Student: A tryptophan flanked by arginines stands out in this mostly helical site on PBS lyase from Methanomicrobiales.

The target, possibly one domain of the protein, is: MPTKIQRGDEMPKASPEKERIEYLISLLRVSDIDTRWRAARTLAGLGDIALSPLLSRVYDDDDNVRLLSIWALGRMGDLRAADAVSRCRDDDNHFVKMASEGAVSRLSR

The starting antibody Fv is: VH: EVKLEESGGGLVQPGGSMKLSCVASGFFFFLAEINWVRQSPEKGLEWVAEIFDYGGGSVTYYAESVKGRFTISSDKSKRSVYLQMNNLRAEDTGIYFCSLDTFDIDYWGQGTLVTVSS VL: QAVVTQESALTTSPGETVTLTCRSSTGAITKYNYLNWVQEKPDHLFTGLIGGMNFRIPGVPARFSGSLIGDKAALTITGAQTDDEAIYFCALELGDEEVFGGGTKLTVL

The two are predicted to dock like this:
Amino acid sequence: MPTKIQRGDEMPKASPEKERIEYLISLLRVSDIDTRWRAARTLAGLGDIALSPLLSRVYDDDDNVRLLSIWALGRMGDLRAADAVSRCRDDDNHFVKMASEGAVSRLSR
Amino acid sequence: EVKLEESGGGLVQPGGSMKLSCVASGFFFFLAEINWVRQSPEKGLEWVAEIFDYGGGSVTYYAESVKGRFTISSDKSKRSVYLQMNNLRAEDTGIYFCSLDTFDIDYWGQGTLVTVSS
Amino acid sequence: QAVVTQESALTTSPGETVTLTCRSSTGAITKYNYLNWVQEKPDHLFTGLIGGMNFRIPGVPARFSGSLIGDKAALTITGAQTDDEAIYFCALELGDEEVFGGGTKLTVL
């Protein structure tokens, strides 16, 4: 697909950075595993502006979205995520539970 | 105890192929970032490739200098990671290390020497 | 092409505090970047020291610490020992790639 297609922004007043973060979040559920992982890795490196968006996704219906959001929060290392990722250790999904344990370990140092 | 052991290095002519192996024990592959890194006198340490598994399959990354020529892969049942190197060049000469990052703990193997020379 | 720059050589004495730095050509290194410190001893013996910017890996002596100083990552050795004579590399994750610094040769006299 052409990369020059601009996002038609019907959304009110989102900053370019917030639009980029919402786009990256949307990539966490696509079928392509490389795309999902690259998006998660990018989100983890964006810092403070990605914190609340990632936190809002730790209860998503999609297992990949939860897993990768929890992973990114742990990698980011921002202690404000500690309570949320700790609660994710109760997730029904085995991989999400394991990612949550890893994230808790990284955030409790 | 985590241990990494590389093997498969040796002498190869330019244009040739070689496959490196890294046997990893004492750890769990999930969310582990496993890398090949090479060292040469000319370039120091240079990252080569990464493989990462988060339950949905393996994701691979390559340094620009090796894209299209090298392939990283894994076999979890054998606790092994591989680097298939094709169309080798003199600048690929170096000591190749397997390294593993799991929960911010960075482990390194002892290295295997690859020499690409006529 | 991103370049990660370290001091080429530093000299210290037993008991002294020495700080090694790591700088990125792409901009400031922040707490949201992922950076490791690795020690090389003869012959090509690599040992991880610090993971994820400031996590001292279990078994690494407490005299080693990782931190940020301004826009650079830093490895501080508090109370250097003769056994710390080695080459020290930082490795910075930038996008899909990992970039190593050129290494700092630390001499302890």

How do they meet?

Tutor: That tryptophan, Trp37, lies against the heavy chain's CDR2 loop. HC and LC mark the antibody's heavy and light chains, each numbered sequentially; unmarked residues are the target's. Every structure and binding verdict here comes from computation rather than experiment.

Student: What do HC F28Y, Y54M and S58L with LC G95Y do to binding?

Tutor: Little, by prediction, so the parent sequence stays. HC Met54 still covers Ile33, Trp37 and Leu68 but lacks the tyrosine's hydrogen bonds, and HC Tyr28 leaves Met98. Those losses may be minor or offset.

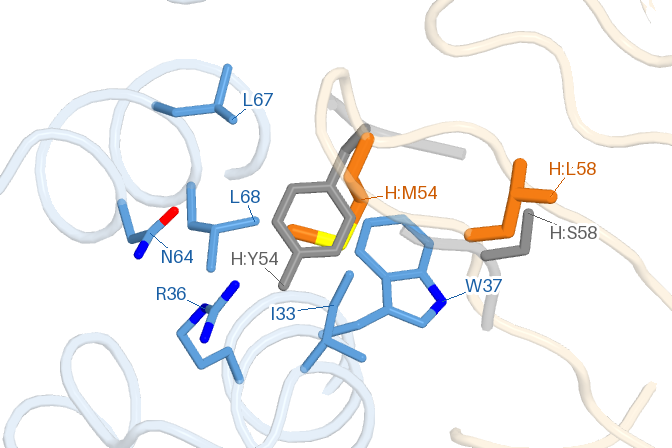
HC Y54M and S58L near Ile33, Arg36 and Trp37, with old side chains gray, new ones orange and target residues blue. Each close-up shows one of several predicted models, with close polar atoms joined by dashes; some don't hold up in repeat predictions, and the text doesn't count them.

Student: Do HC F52M and G57N with LC F55V and E93D make a weaker or stronger partner?

Tutor: Weaker, in the model. HC Met52 still meets Trp37, but without an aromatic face, and LC Val55 loses the packing against Arg109. LC Asp93 keeps both salt bridges, so the missing rings may matter more.

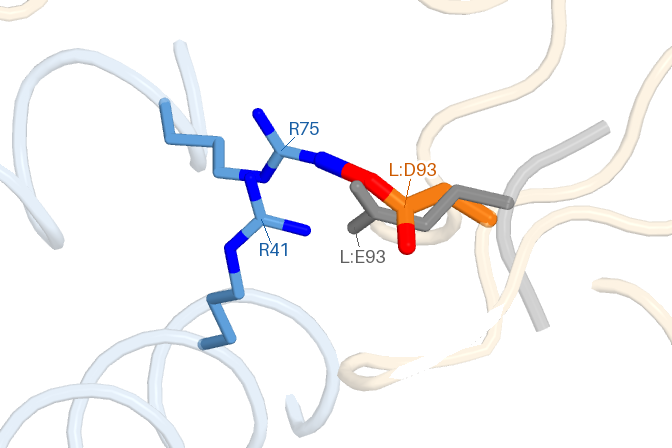
LC E93D beside Arg41 and Arg75.

Student: Does the design with HC F29L, E33Q and T102F plus LC F55Y hold on more tightly?

Tutor: Yes, as predicted, and it becomes the parent sequence. HC Gln33 trades salt bridges to Arg41 and Arg75 for packing against Trp37 and a hydrogen bond to Arg75. HC Phe102 newly covers Gly102, where the absent side chain plausibly leaves room for a ring. LC Tyr55 shifts from Arg109 to Arg106; HC Leu29 makes no lasting contact.

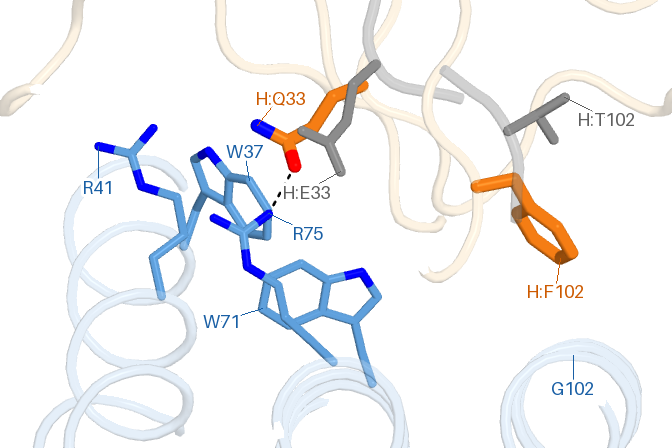
HC E33Q and T102F with Trp37, Arg41, Arg75 and Gly102.

Student: Should I expect HC G55I and G57E with LC Y32N and N54D to boost binding?

Tutor: Yes, a boost is predicted, and all four carry forward. Where glycines offered little, HC Ile55 reaches hydrophobic Phe95, and HC Glu57 rests on Ile33 while pairing with Arg36. That may outweigh the fading contact of LC position 32 with Gly45 and Leu46. LC Asp54 stays off the target.

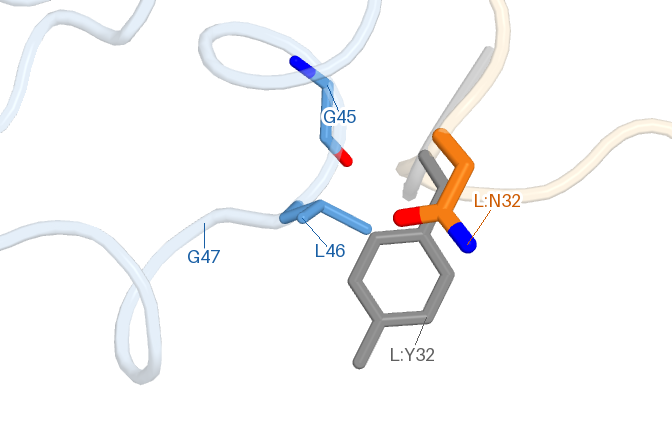
LC Y32N beside Gly45, Leu46 and Gly47.

Student: Briefly, what follows from HC Q33V, Y54W and F103E with LC I57V?

Tutor: A large predicted decline. HC Glu103 loses the ring's contacts with Trp71, Gly74 and Ala103, a nonpolar patch probably ill suited to a charge. HC Val33 and HC Trp54 also give up hydrogen bonds to Arg75 and Asn64, respectively.

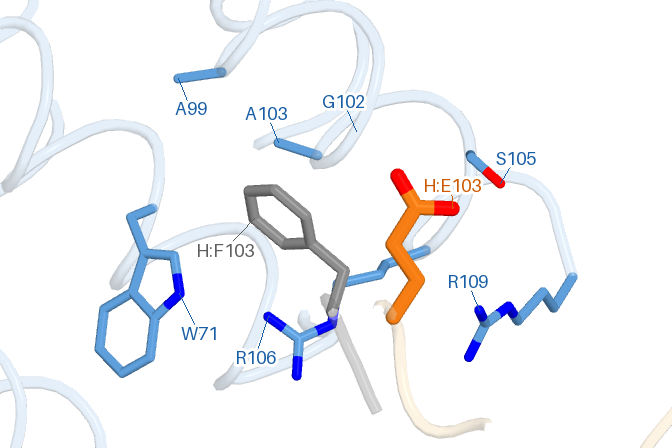
HC F103E near Trp71, Gly102 and Arg106.

Student: Is the partner weaker or stronger with HC F52W, E57V and S58T plus LC Y34W?

Tutor: Far weaker, the prediction suggests. The parent sequence uses these positions to engage Trp37, Arg36 and Arg75, but this design has no reliable modelled placement, so contacts cannot explain the drop.

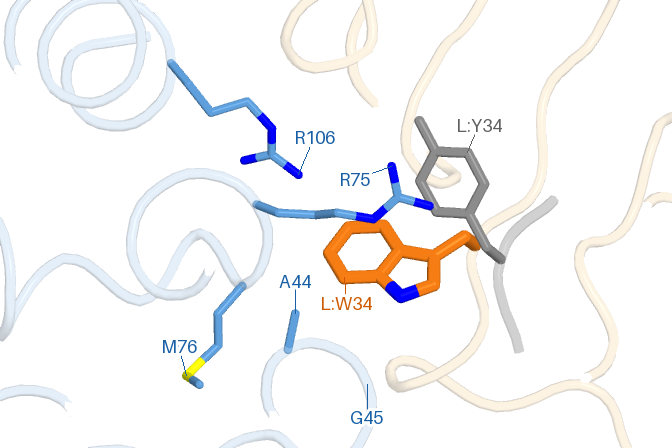
LC Y34W with Ala44, Gly45 and Arg75.

Student: Do HC F30D and F103Y with LC Y34M and D96S tighten the hold?

Tutor: Seemingly not; the modelled grip loosens. HC Tyr103 preserves the ring's contacts and adds hydrogen bonds. However, HC Asp30 loses Leu67 and puts a charge beside Phe95 and Met98, while LC Ser96 drops the Arg38 salt bridge. Either could contribute.

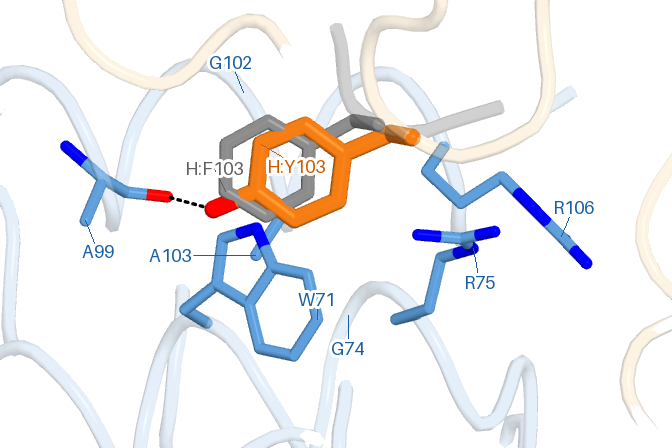
HC F103Y among Trp71, Ala99 and Arg106.

Student: Should I expect a boost from HC E57D and F103T with LC I57A and E93T?

Tutor: No, expect a steep decline. Small HC Thr103 leaves the Trp71 patch, shorter HC Asp57 no longer pairs with Arg36, and LC Thr93 forfeits the salt bridges to Arg41 and Arg75.

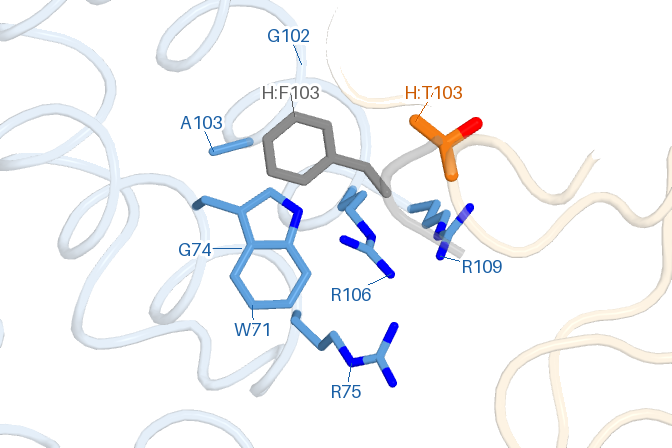
HC F103T near Trp71, Gly74 and Arg106.

Student: Sum up the effect of HC F28T, L31M, F52Q and D104S.

Tutor: A sharp computed decline. The replaced side chains touch Met98, the Trp71 region, Trp37 and Arg106, respectively. The new complex is too uncertain to show what their replacements do.

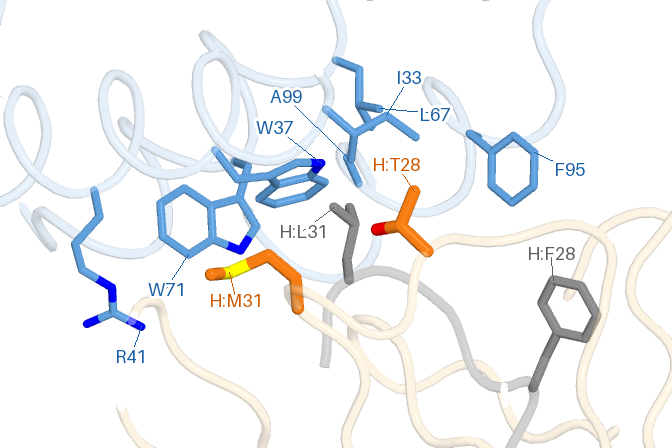
HC L31M and F28T with Leu67, Trp71 and Phe95.

Student: Weaker or stronger with HC E57D and F103I plus LC I57T and P58G?

Tutor: Much weaker, by prediction. HC Ile103 keeps Gly102 but loses Trp71, Gly74 and Ala103, suggesting that hydrophobicity alone cannot replace a flat ring. HC Asp57 again misses Arg36. Neither LC position makes steady contact.

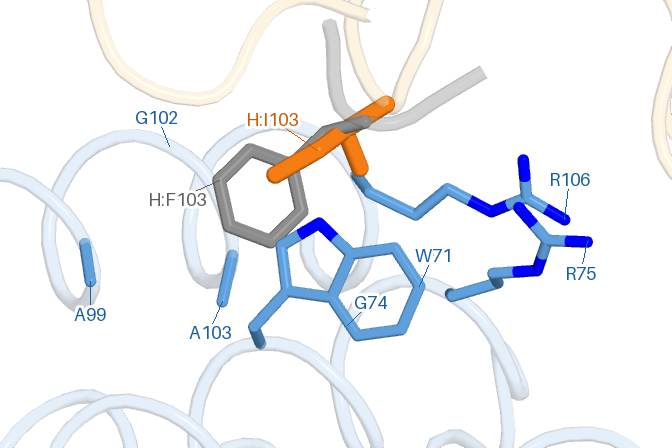
HC F103I beside Trp71, Gly102 and Ala103.

Student: Is the grip tighter with HC F28Y and F52V plus LC Y55L and I57Y?

Tutor: No, it is predicted to loosen. HC Tyr28, HC Val52 and LC Leu55 retain Met98, Trp37 and Arg106, respectively, so their contacts explain little. Losing rings against the latter two may matter, as may the broken salt bridge between HC Asp104 and Arg106.

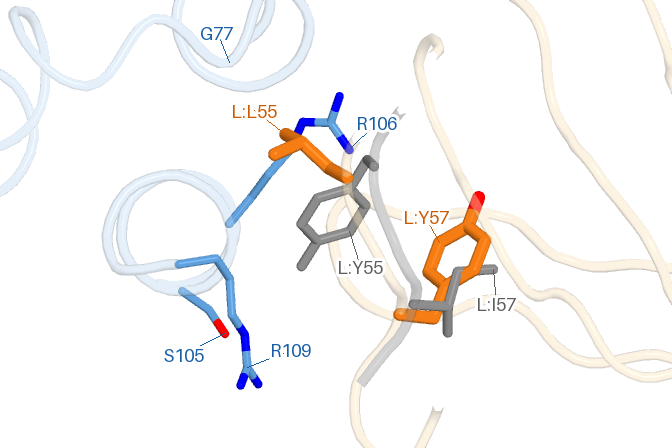
LC Y55L and I57Y near Ser105, Arg106 and Arg109.

Student: Should HC D53V, D104S and I105V with LC D96E boost binding?

Tutor: Yes, a gain is expected, and this becomes the parent sequence. HC Ser104 replaces the Arg106 salt bridge with a hydrogen bond, LC Glu96 maintains the pairing with Arg38, and neither valine steadily touches the target. The contacts leave the gain unexplained.

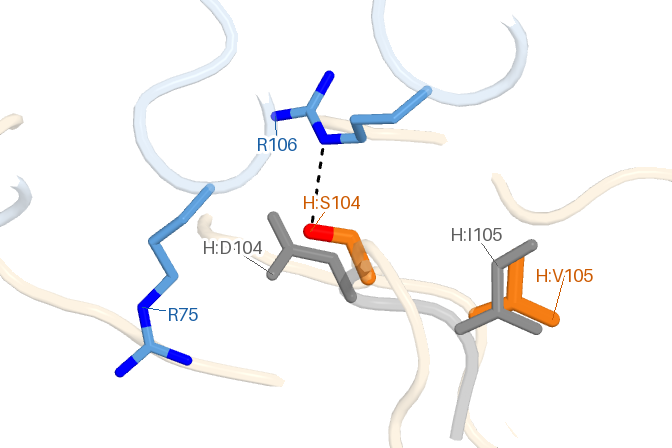
HC D104S and I105V with Arg75 and Arg106.

Student: Give me a short verdict on HC I55L, S58N and F102S with LC E93D.

Tutor: Predicted decline. HC Ser102 uncovers Gly102, and neighboring HC Phe103 loses Gly74 and Arg106. Since HC Leu55 retains Phe95 and LC Asp93 its salt bridges, thinner packing by HC CDR3 is a plausible cause.

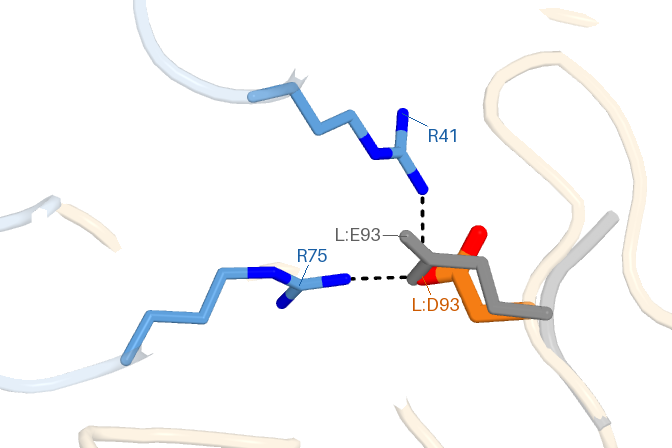
LC E93D with Arg41 and Arg75.

Student: Does HC F28Y with LC N32T, Y34W and E93I give a weaker or stronger partner?

Tutor: Apparently neither, as computed, so the parent sequence stands. LC Ile93 loses both salt bridges and HC Tyr28 loses Phe95, while LC Trp34 keeps Arg75 and adds Trp71. Perhaps the added packing compensates, or those bridges contribute little.

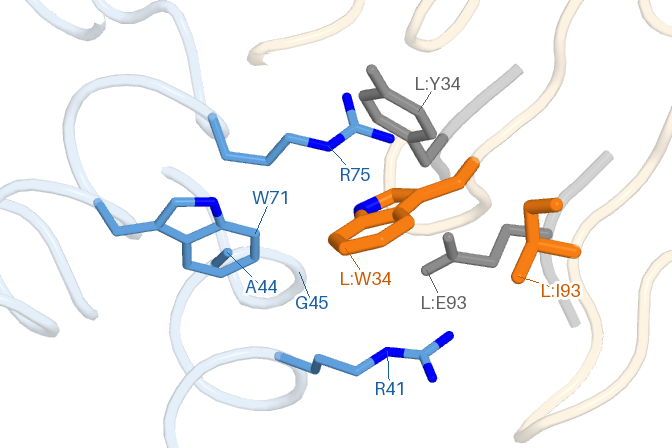
LC Y34W and E93I near Arg41, Trp71 and Arg75.

Student: Do HC F28M and F103L with LC N32Y and Y55R hold the target more firmly?

Tutor: No, the predicted hold slackens greatly. HC Leu103 reaches Trp71 and Gly102 but no longer Gly74, Ala103 or Arg106. LC Arg55 only grazes Arg106, possibly repelled by its like charge. HC Met28 loses Phe95, while LC Tyr32 settles against Gly47.

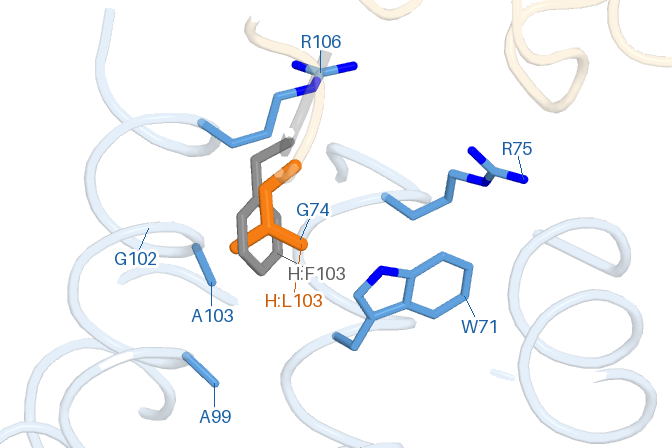
HC F103L among Trp71, Gly74 and Gly102.

Student: Can I expect a boost from HC F52V, E57P and V59I with LC Y34D?

Tutor: No, expect a decline. HC Pro57 cannot pair with Arg36, HC Ile59 loses Asp34, and HC Val52 offers Trp37 a smaller surface. A new salt bridge from LC Asp34 to Arg75 apparently does not compensate.

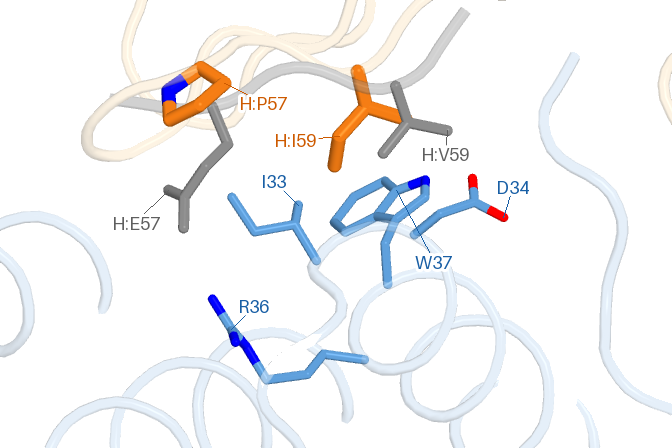
HC V59I and E57P beside Ile33, Asp34, Arg36 and Trp37.

Student: Which design comes out best overall?

Tutor: The one combining HC F29L, E33Q, D53V, G55I, G57E, T102F, D104S and I105V with LC Y32N, N54D, F55Y and D96E. Its interface is confidently modelled, and its predicted binding is far better than the starting design's.

Its sequence is: VH: EVKLEESGGGLVQPGGSMKLSCVASGFFLFLAQINWVRQSPEKGLEWVAEIFVYIGESVTYYAESVKGRFTISSDKSKRSVYLQMNNLRAEDTGIYFCSLDFFSVDYWGQGTLVTVSS VL: QAVVTQESALTTSPGETVTLTCRSSTGAITKNNYLNWVQEKPDHLFTGLIGGMDYRIPGVPARFSGSLIGDKAALTITGAQTDDEAIYFCALELGEEEVFGGGTKLTVL

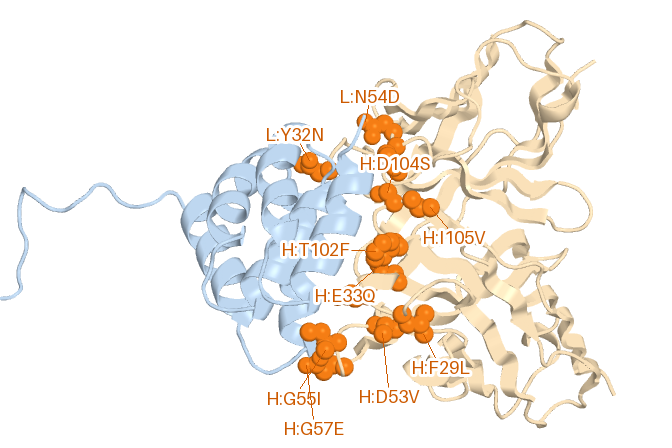
The whole final complex, with the target pale blue, the binder pale orange and side chains differing from the start as orange spheres.

Student: What does this target want from a binder?

Tutor: Substitutions come in groups, so individual preferences are inferences. The predictions most consistently favor two phenylalanines: HC Phe103 across Trp71, Gly74, Gly102 and Ala103, and HC Phe52 against Trp37. Every design replacing either fares worse.

Around them, the predictions favor HC Phe102 over Gly102, LC Tyr55 against Arg106, and hydrophobic side chains at HC positions 30, 31 and 55 across Leu67, Phe95 and Met98. Acids suit HC position 57 and LC position 96, facing Arg36 and Arg38. Yet not every salt bridge seems necessary: neutral hydrogen bonders serve at HC positions 33 and 104, and one design loses LC Glu93 with little predicted change.

For predicted binding, avoid shrinking the central rings, putting charges on the nonpolar patches, or breaking the pairing with Arg36.